Client: The target is a bacterial Rieske domain-containing protein: MTQYFQVAKTSDIPSGERKRIELNGERISIFNIDGEFFAIYDQCPHKKTAPLIRGTLNEVGVKCPNHGYRFDLKTGECDRGERFNTRVYPIKIVEGNILIGPASKCENQ

My starting binder is a nanobody, numbered sequentially along its chain: QVQLVESGGGLAQAGGSLRLSCAASGRTSDTQATAWFRQPPGKEREFVAAGSWVSGRTYYADSVKGRFTISRDNAKNTVYLQMNSLKPEDTAVYYCAAGSNYGNVRAEFFDYWGQGTQVTVSS

Predicted starting complex, target first:
Amino acid sequence: MTQYFQVAKTSDIPSGERKRIELNGERISIFNIDGEFFAIYDQCPHKKTAPLIRGTLNEVGVKCPNHGYRFDLKTGECDRGERFNTRVYPIKIVEGNILIGPASKCENQ
Amino acid sequence: QVQLVESGGGLAQAGGSLRLSCAASGRTSDTQATAWFRQPPGKEREFVAAGSWVSGRTYYADSVKGRFTISRDNAKNTVYLQMNSLKPEDTAVYYCAAGSNYGNVRAEFFDYWGQGTQVTVSS
């Protein structure tokens, strides 16, 4: 049930960098912000074709490239309303390996 | 296995202060992320504060920013929540949570939980 998958190494994503990975058919964006890693579903819930990997970082949030909807990387919450919330993924670091666990539950899913 | 024991709860007056403690024992490698959640009477559990002790970053719910401070004493494996300028709406059972996850402020991402300590703030 609570299973983590190794998806990258921390050396693959230096501070300020990002990487998109695929896990079980899902595209997931991983952001390194000042040494802390965050994982969020790559598709913007507002504009389904807009990938968050191309988004603009603002503090611990990412703004969708199309209309600037901002998603909190810690929670998946959208600044434009709960109907646009998306899922985030827990990350563990084990000996320099990035492991991703099951996505957060989102009420709009 | 990690065990978490909260202490420091009790009765406070509005405008007062309390300091909660969360002592961790067992596999301390599983406590690199810790958080405080609270459950007000008749409401769902809500996020209060979190710390990612590898990066040193801390996070707060908007309702407590500027009033509450989370900190850790690494030598004692103890996390604190300093609660200043208390309000009646801060009345809740406060829970300590821990895990080895990065960027976690969602309750479902924390592996270990304390039993809770009651905080009551009278007007």
């Amino acid at each position: 049930m609570t299973q983590y998958f190794q998806v990258a190494k921390t050396s693959d994503i230096p501070s300020g960098e990002r990487k998109r990975i695929e896990l079980n058919g899902e595209r997931i964006s991983i952001f390194n912000i000042d040494g802390e890693f965050f994982a969020i579903y790559d598709q913007c819930p507002h504009k389904k074709t807009a990938p968050l990997i191309r988004g603009t970082l603002n503090e611990v949030g990412v703004k969708c490239p199309n209309h600037g909807y901002r998603f909190d990387l810690k929670t998946g919450e959208c600044d434009r309303g709960e109907r646009f919330n998306t899922r985030v993924y827990p990350i563990k670091i084990v000996e320099g390996n990035i492991l991703i666990g099951p996505a957060s539950k989102c009420e709009n899913q | 296995q990690v065990q978490l024991v909260e202490s420091g709860g009790g009765l406070a007056q509005a405008g007062g202060s309390l300091r909660l403690s969360c002592a961790a024992s067992g596999r301390t490698s599983d406590t690199q992320a810790t958080a405080w959640f609270r459950q007000p009477p008749g409401k769902e559990r809500e996020f209060v504060a979190a710390g990612s002790w590898v990066s040193g970053r801390t996070y707060y719910a908007d309702s407590v920013k500027g009033r509450f401070t989370i900190s850790r004493d690494n030598a004692k494996n103890t996390v604190y929540l300093q609660m200043n300028s208390l309000k009646p709406e801060d009345t809740a059972v406060y829970y300590c949570a821990a895990g080895s996850n990065y960027g976690n402020v969602r309750a479902e991402f924390f592996d270990y939980w304390g039993q809770g300590t009651q905080v009551t703030v009278s007007s």

Where does it sit?

Consultant: Every structure and outcome here is a computational prediction, not an assay result. The site spans target strands and loops around D34 to F38, K74, T75, V88 to I93 and S104. The binder's CDR2 meets the acidic D34 and E36, while its CDR3 reaches from K74 across to K92. Each variant is compared with the baseline, the best design so far.

Client: Briefly, what is the expected effect of F110Y on binding?

Consultant: It is expected to diminish binding. Neither ring at this CDR3 position keeps steady contact with the target, yet the pose shifts, and binder Y102 loses its backbone hydrogen bond to target I91. Other contacts form, so the cause is unclear.

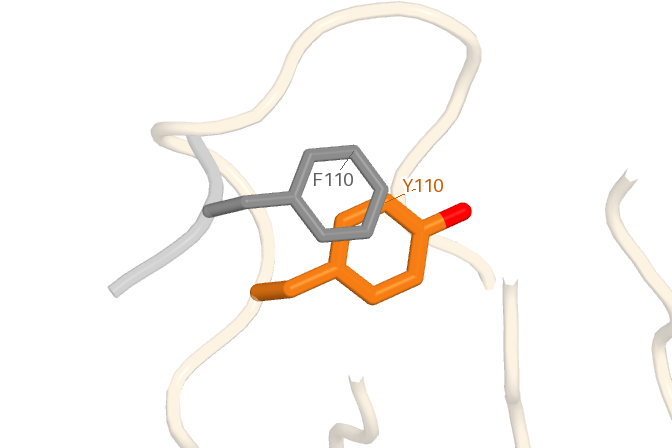
F110Y has no target residue near enough to draw; close-ups show the old side chain in gray, the new in orange and target residues in blue. Only one of the repeated predictions is pictured each time, with dashes for its possible hydrogen bonds; only those that persist from model to model count as bonds in the text.

Client: So if I introduce S100D, does binding go down?

Consultant: Yes, predicted binding drops sharply. This CDR3 serine only grazes target I91 and K92, and with aspartate no reliable pose emerges. Despite the nearby lysine, a larger, charged group may not fit.

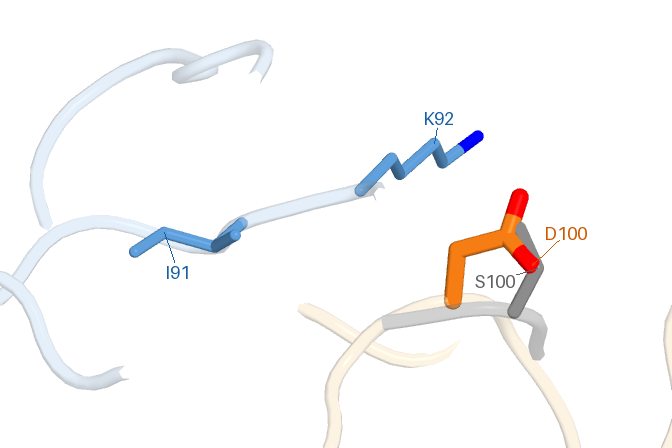
S100D laid onto the earlier pose, with target I91 and K92.

Client: Does the F109H variant enhance binding?

Consultant: No, it reduces predicted binding. In CDR3, F109 rests against target V88, Y89, P90 and S104, whereas histidine keeps only P90. A smaller, more polar ring probably covers this largely hydrophobic patch poorly.

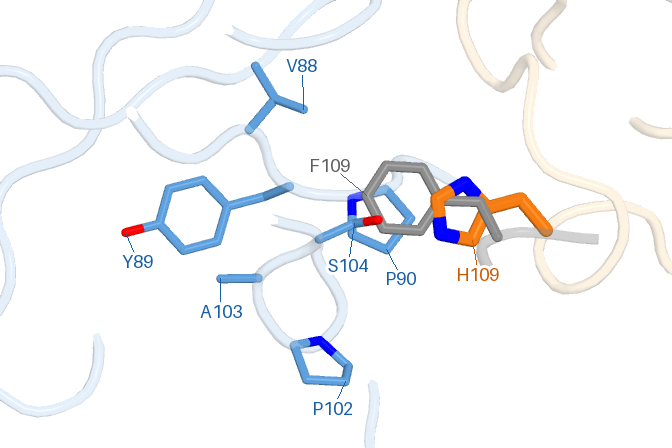
F109H with target V88, Y89, P90 and S104.

Client: If the binder carried S55T, would binding get stronger?

Consultant: No, it is predicted to stay about the same. At this CDR2 position, both serine and threonine lie against target E36 and hydrogen-bond to it. The shared hydroxyl seems to be what counts. The baseline keeps serine.

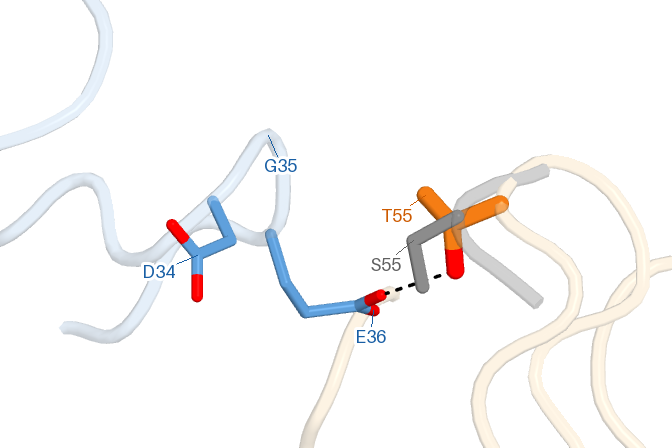
S55T with target D34, G35 and E36.

Client: What effect should I expect from Y59N?

Consultant: Weaker predicted binding. Y59 in CDR2 leans on target K74, while asparagine makes no lasting contact and the pose moves. A broad ring can cover a lysine's hydrocarbon stem, which the short amide probably cannot reach.

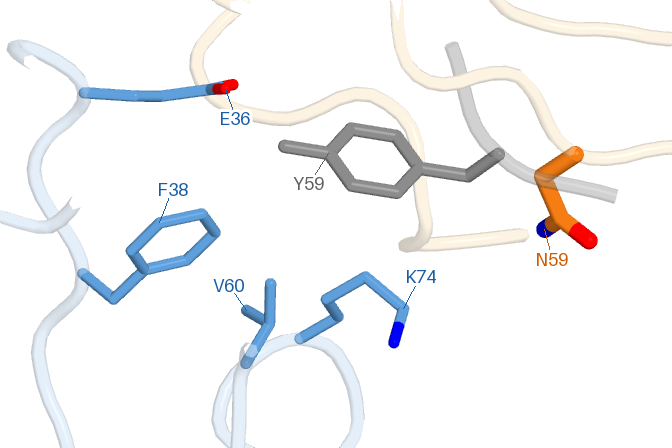
Y59N with target E36, F38, V60 and K74.

Client: If I introduce N104G, does binding go down?

Consultant: No, in the prediction it goes up, and this variant becomes the baseline. The CDR3 asparagine only brushes target P90, and glycine only brushes F38 and K74. The pose shifts, however, and binder S52, V54 and S55 gain packing on target E36, G35 and D34, respectively.

Binder Y102 loses its bond to target I91, as it does with F110Y, so that loss alone does not decide the outcome. Glycine's small size and flexibility may let the loop settle better.

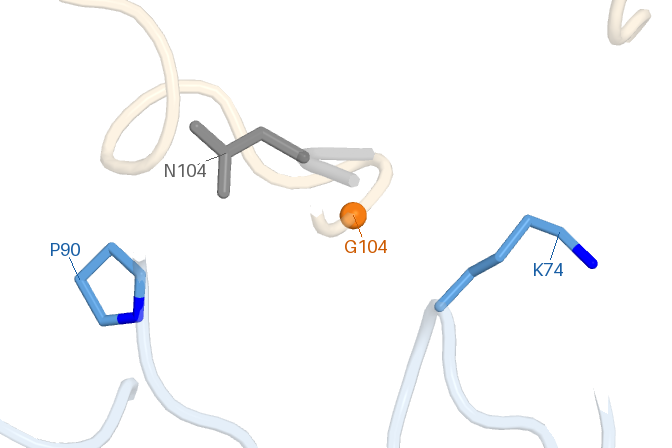
N104G with target K74 and P90.

Client: Does F109L enhance binding on that baseline?

Consultant: No, it greatly reduces predicted binding. Like histidine, leucine retains only P90 of the phenylalanine's four target partners. Binder V105 also loses a backbone hydrogen bond to target K74. Hydrophobicity alone appears insufficient, and the patch seems to need a broad, nonpolar ring.

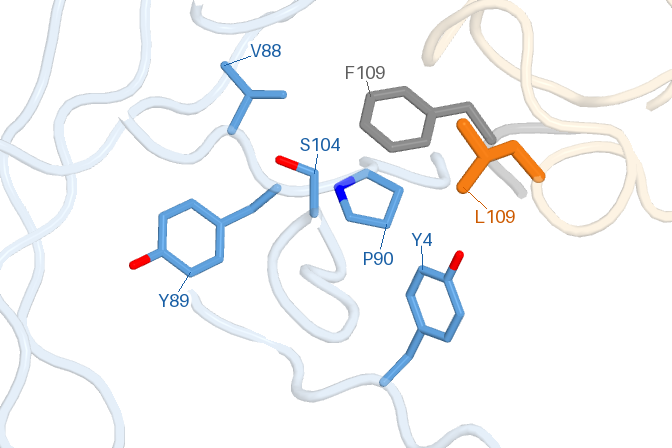
F109L with target V88, Y89, P90 and S104.

Client: Would binding get stronger with S52E?

Consultant: No, it is predicted to weaken severely. S52 in CDR2 sits against target E36 and hydrogen-bonds to it, while the variant has no dependable pose. Glutamate would put a longer, negatively charged side chain beside another acid, so repulsion and crowding are plausible.

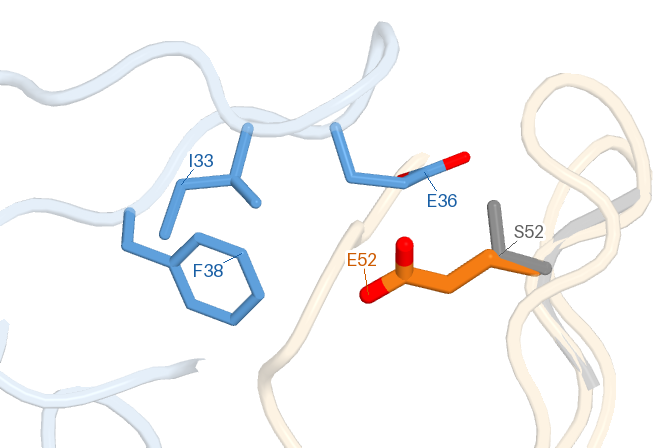
S52E laid onto the earlier pose, with target I33, E36 and F38.

Client: In short, what should G104W do?

Consultant: It is expected to diminish binding greatly. Glycine here lies lightly against target F38 and K74, and tryptophan leaves the binder without a convincing placement. Since glycine also outperforms asparagine, this part of CDR3 probably has little room for a side chain.

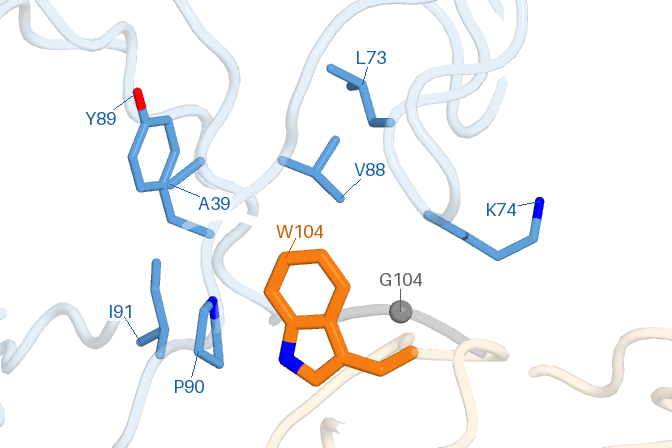
G104W with target L73, K74 and V88 to I91.

Client: And if I introduce R106Y, does binding drop?

Consultant: No, predicted binding rises substantially, making this the baseline, with N104G retained. The CDR3 arginine lies on target S104, hydrogen-bonds to it and to the K105 backbone, and forms a salt bridge with target E107.

Tyrosine gives up those polar links but stays on S104, adds packing against target T75 and V88, and hydrogen-bonds to the T75 backbone. A rigid ring with a polar tip seems to suit this mixed surface better than a flexible, charged chain.

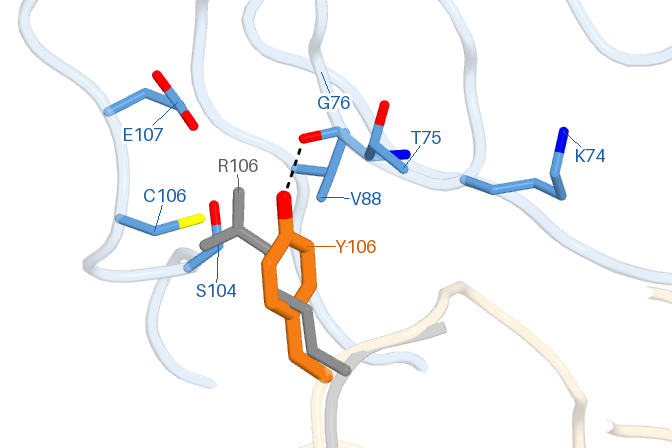
R106Y with target T75, V88, S104 and E107.

Client: Does the R57P variant enhance binding?

Consultant: No, it sharply reduces predicted binding. R57 in CDR2 forms salt bridges with target D34 and E59 and rests on V60. With proline, no credible pose is found. It removes the charge and reach, and may also distort the backbone.

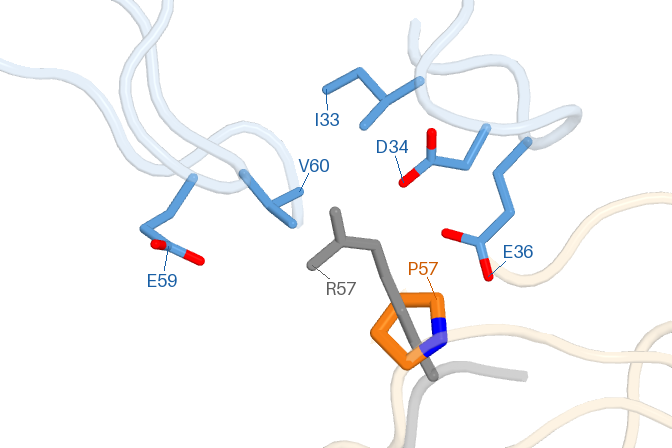
R57P laid onto the earlier pose, with target D34, E59 and V60.

Client: With R57M, would binding get stronger?

Consultant: No, it is predicted to become much weaker, again without a reliable pose. Methionine is long and flexible enough that it might still touch target V60, but it cannot form either salt bridge. Together, the two replacements point to the positive charge as the likely requirement.

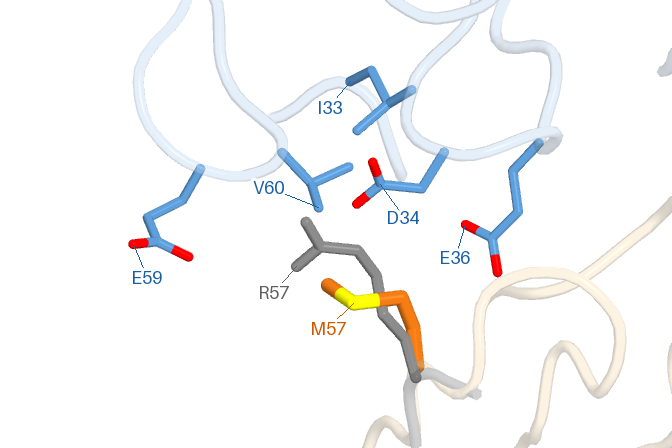
R57M laid onto the earlier pose, with target D34, E59 and V60.

Client: What is the expected effect of Y106Q?

Consultant: It is expected to diminish binding. Glutamine stays against target S104 but loses the packing on T75 and V88 and the bond to the T75 backbone. Like arginine, it is flexible and polar, which supports the idea that the ring's coverage matters.

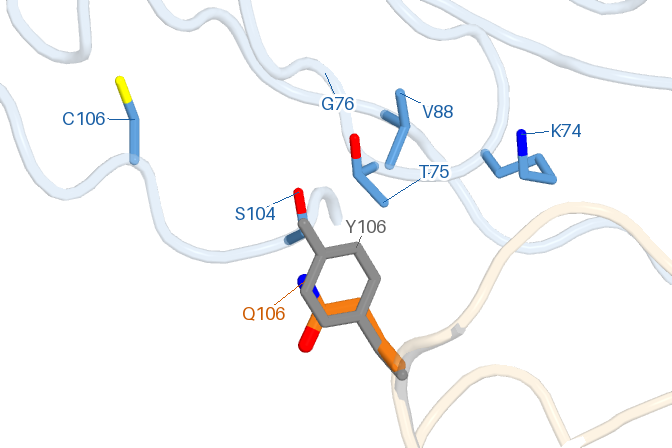
Y106Q with target T75, V88 and S104.

Client: If I introduce S100R, does binding go down?

Consultant: Yes, predicted binding falls steeply. In the current baseline, S100 nestles against target I93 and hydrogen-bonds to its backbone. Arginine, like aspartate earlier, yields no trustworthy pose. With both charges disfavored, the position seems to call for something small and neutral.

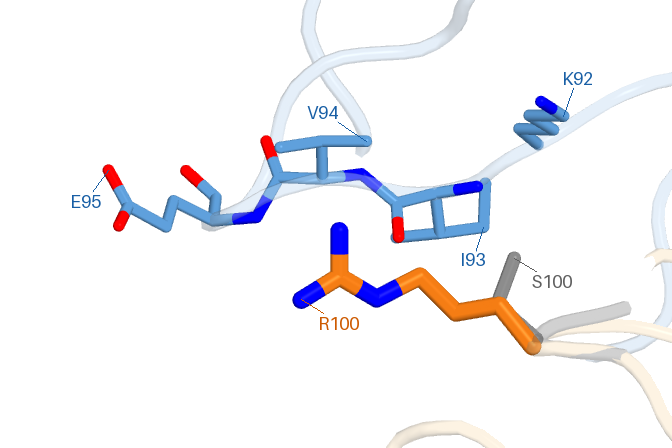
S100R laid onto the earlier pose, with target K92 to E95.

Client: Does N101F enhance binding?

Consultant: No, it reduces predicted binding markedly. N101 in CDR3 fits against target F37 and I91 and hydrogen-bonds to the F37 backbone, whereas the variant cannot be placed with confidence. The neighbors are hydrophobic, but phenylalanine's ring cannot supply that bond and may be too bulky.

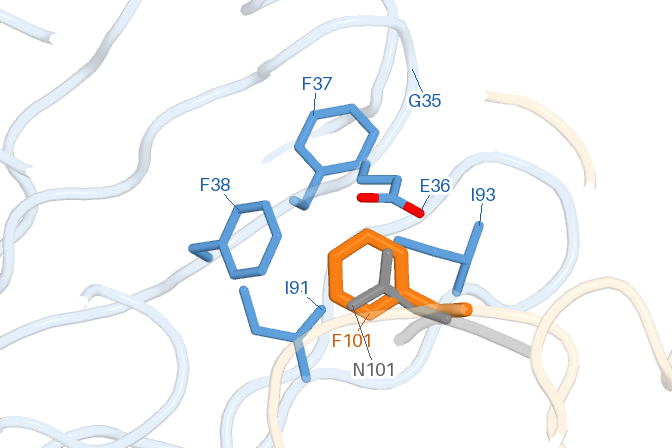
N101F with target F37, I91 and I93.

Client: If the binder carried G103P, would binding get stronger?

Consultant: No, it is predicted to weaken. This CDR3 glycine skims target F37, F38, L73 and K74, and proline skims just F38 and K74. Such faint contacts explain little, though proline may restrict a backbone shape the loop needs.

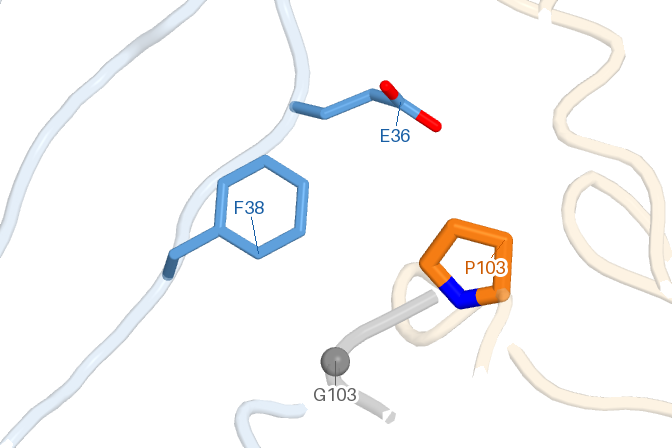
G103P with the old binder laid onto the new pose, showing target E36 and F38.

Client: Which design comes out best overall?

Consultant: N104G+R106Y, which has a confidently modelled interface and far better predicted binding than the start: QVQLVESGGGLAQAGGSLRLSCAASGRTSDTQATAWFRQPPGKEREFVAAGSWVSGRTYYADSVKGRFTISRDNAKNTVYLQMNSLKPEDTAVYYCAAGSNYGGVYAEFFDYWGQGTQVTVSS

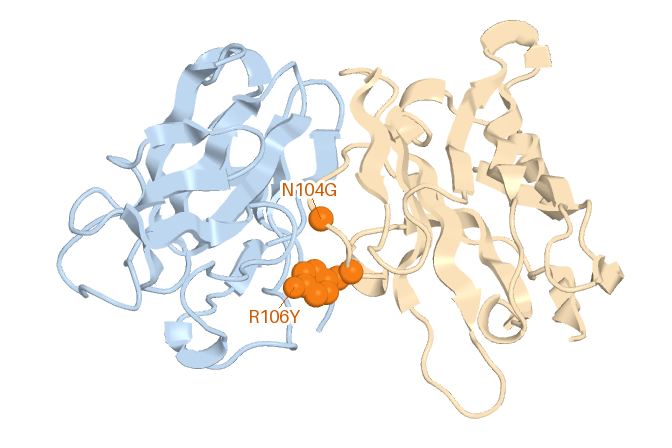
The final complex, with the target in pale blue, the binder in pale orange and the side chains that differ from the start as orange spheres.

Client: So what does this target want from a binder?

Consultant: In CDR2, the predictions favor arginine at 57 for the target's D34 and E59, small hydroxyl side chains at 52 and 55 for E36, and tyrosine at 59 against K74. Threonine serves about as well as serine at 55.

In CDR3, they favor phenylalanine at 109 over the target's V88 to P90, and tyrosine at 106 across T75, V88 and S104. Small polar residues at 100 and 101 bond to the target backbone at I93 and F37, and glycine is preferred at 103 and 104. Binder Y102, V105 and D111 also contact the target, the last through a salt bridge to K92, but no variant tests them.

The predictions argue against an acid at binder position 52, a charge at 100, bulk at 101 or 104, and proline at 103. They also disfavor losing the charge at 57 or replacing the rings at 59, 106 and 109 with smaller side chains. Even F110, which has no steady target contact, is better left as it is than changed to tyrosine.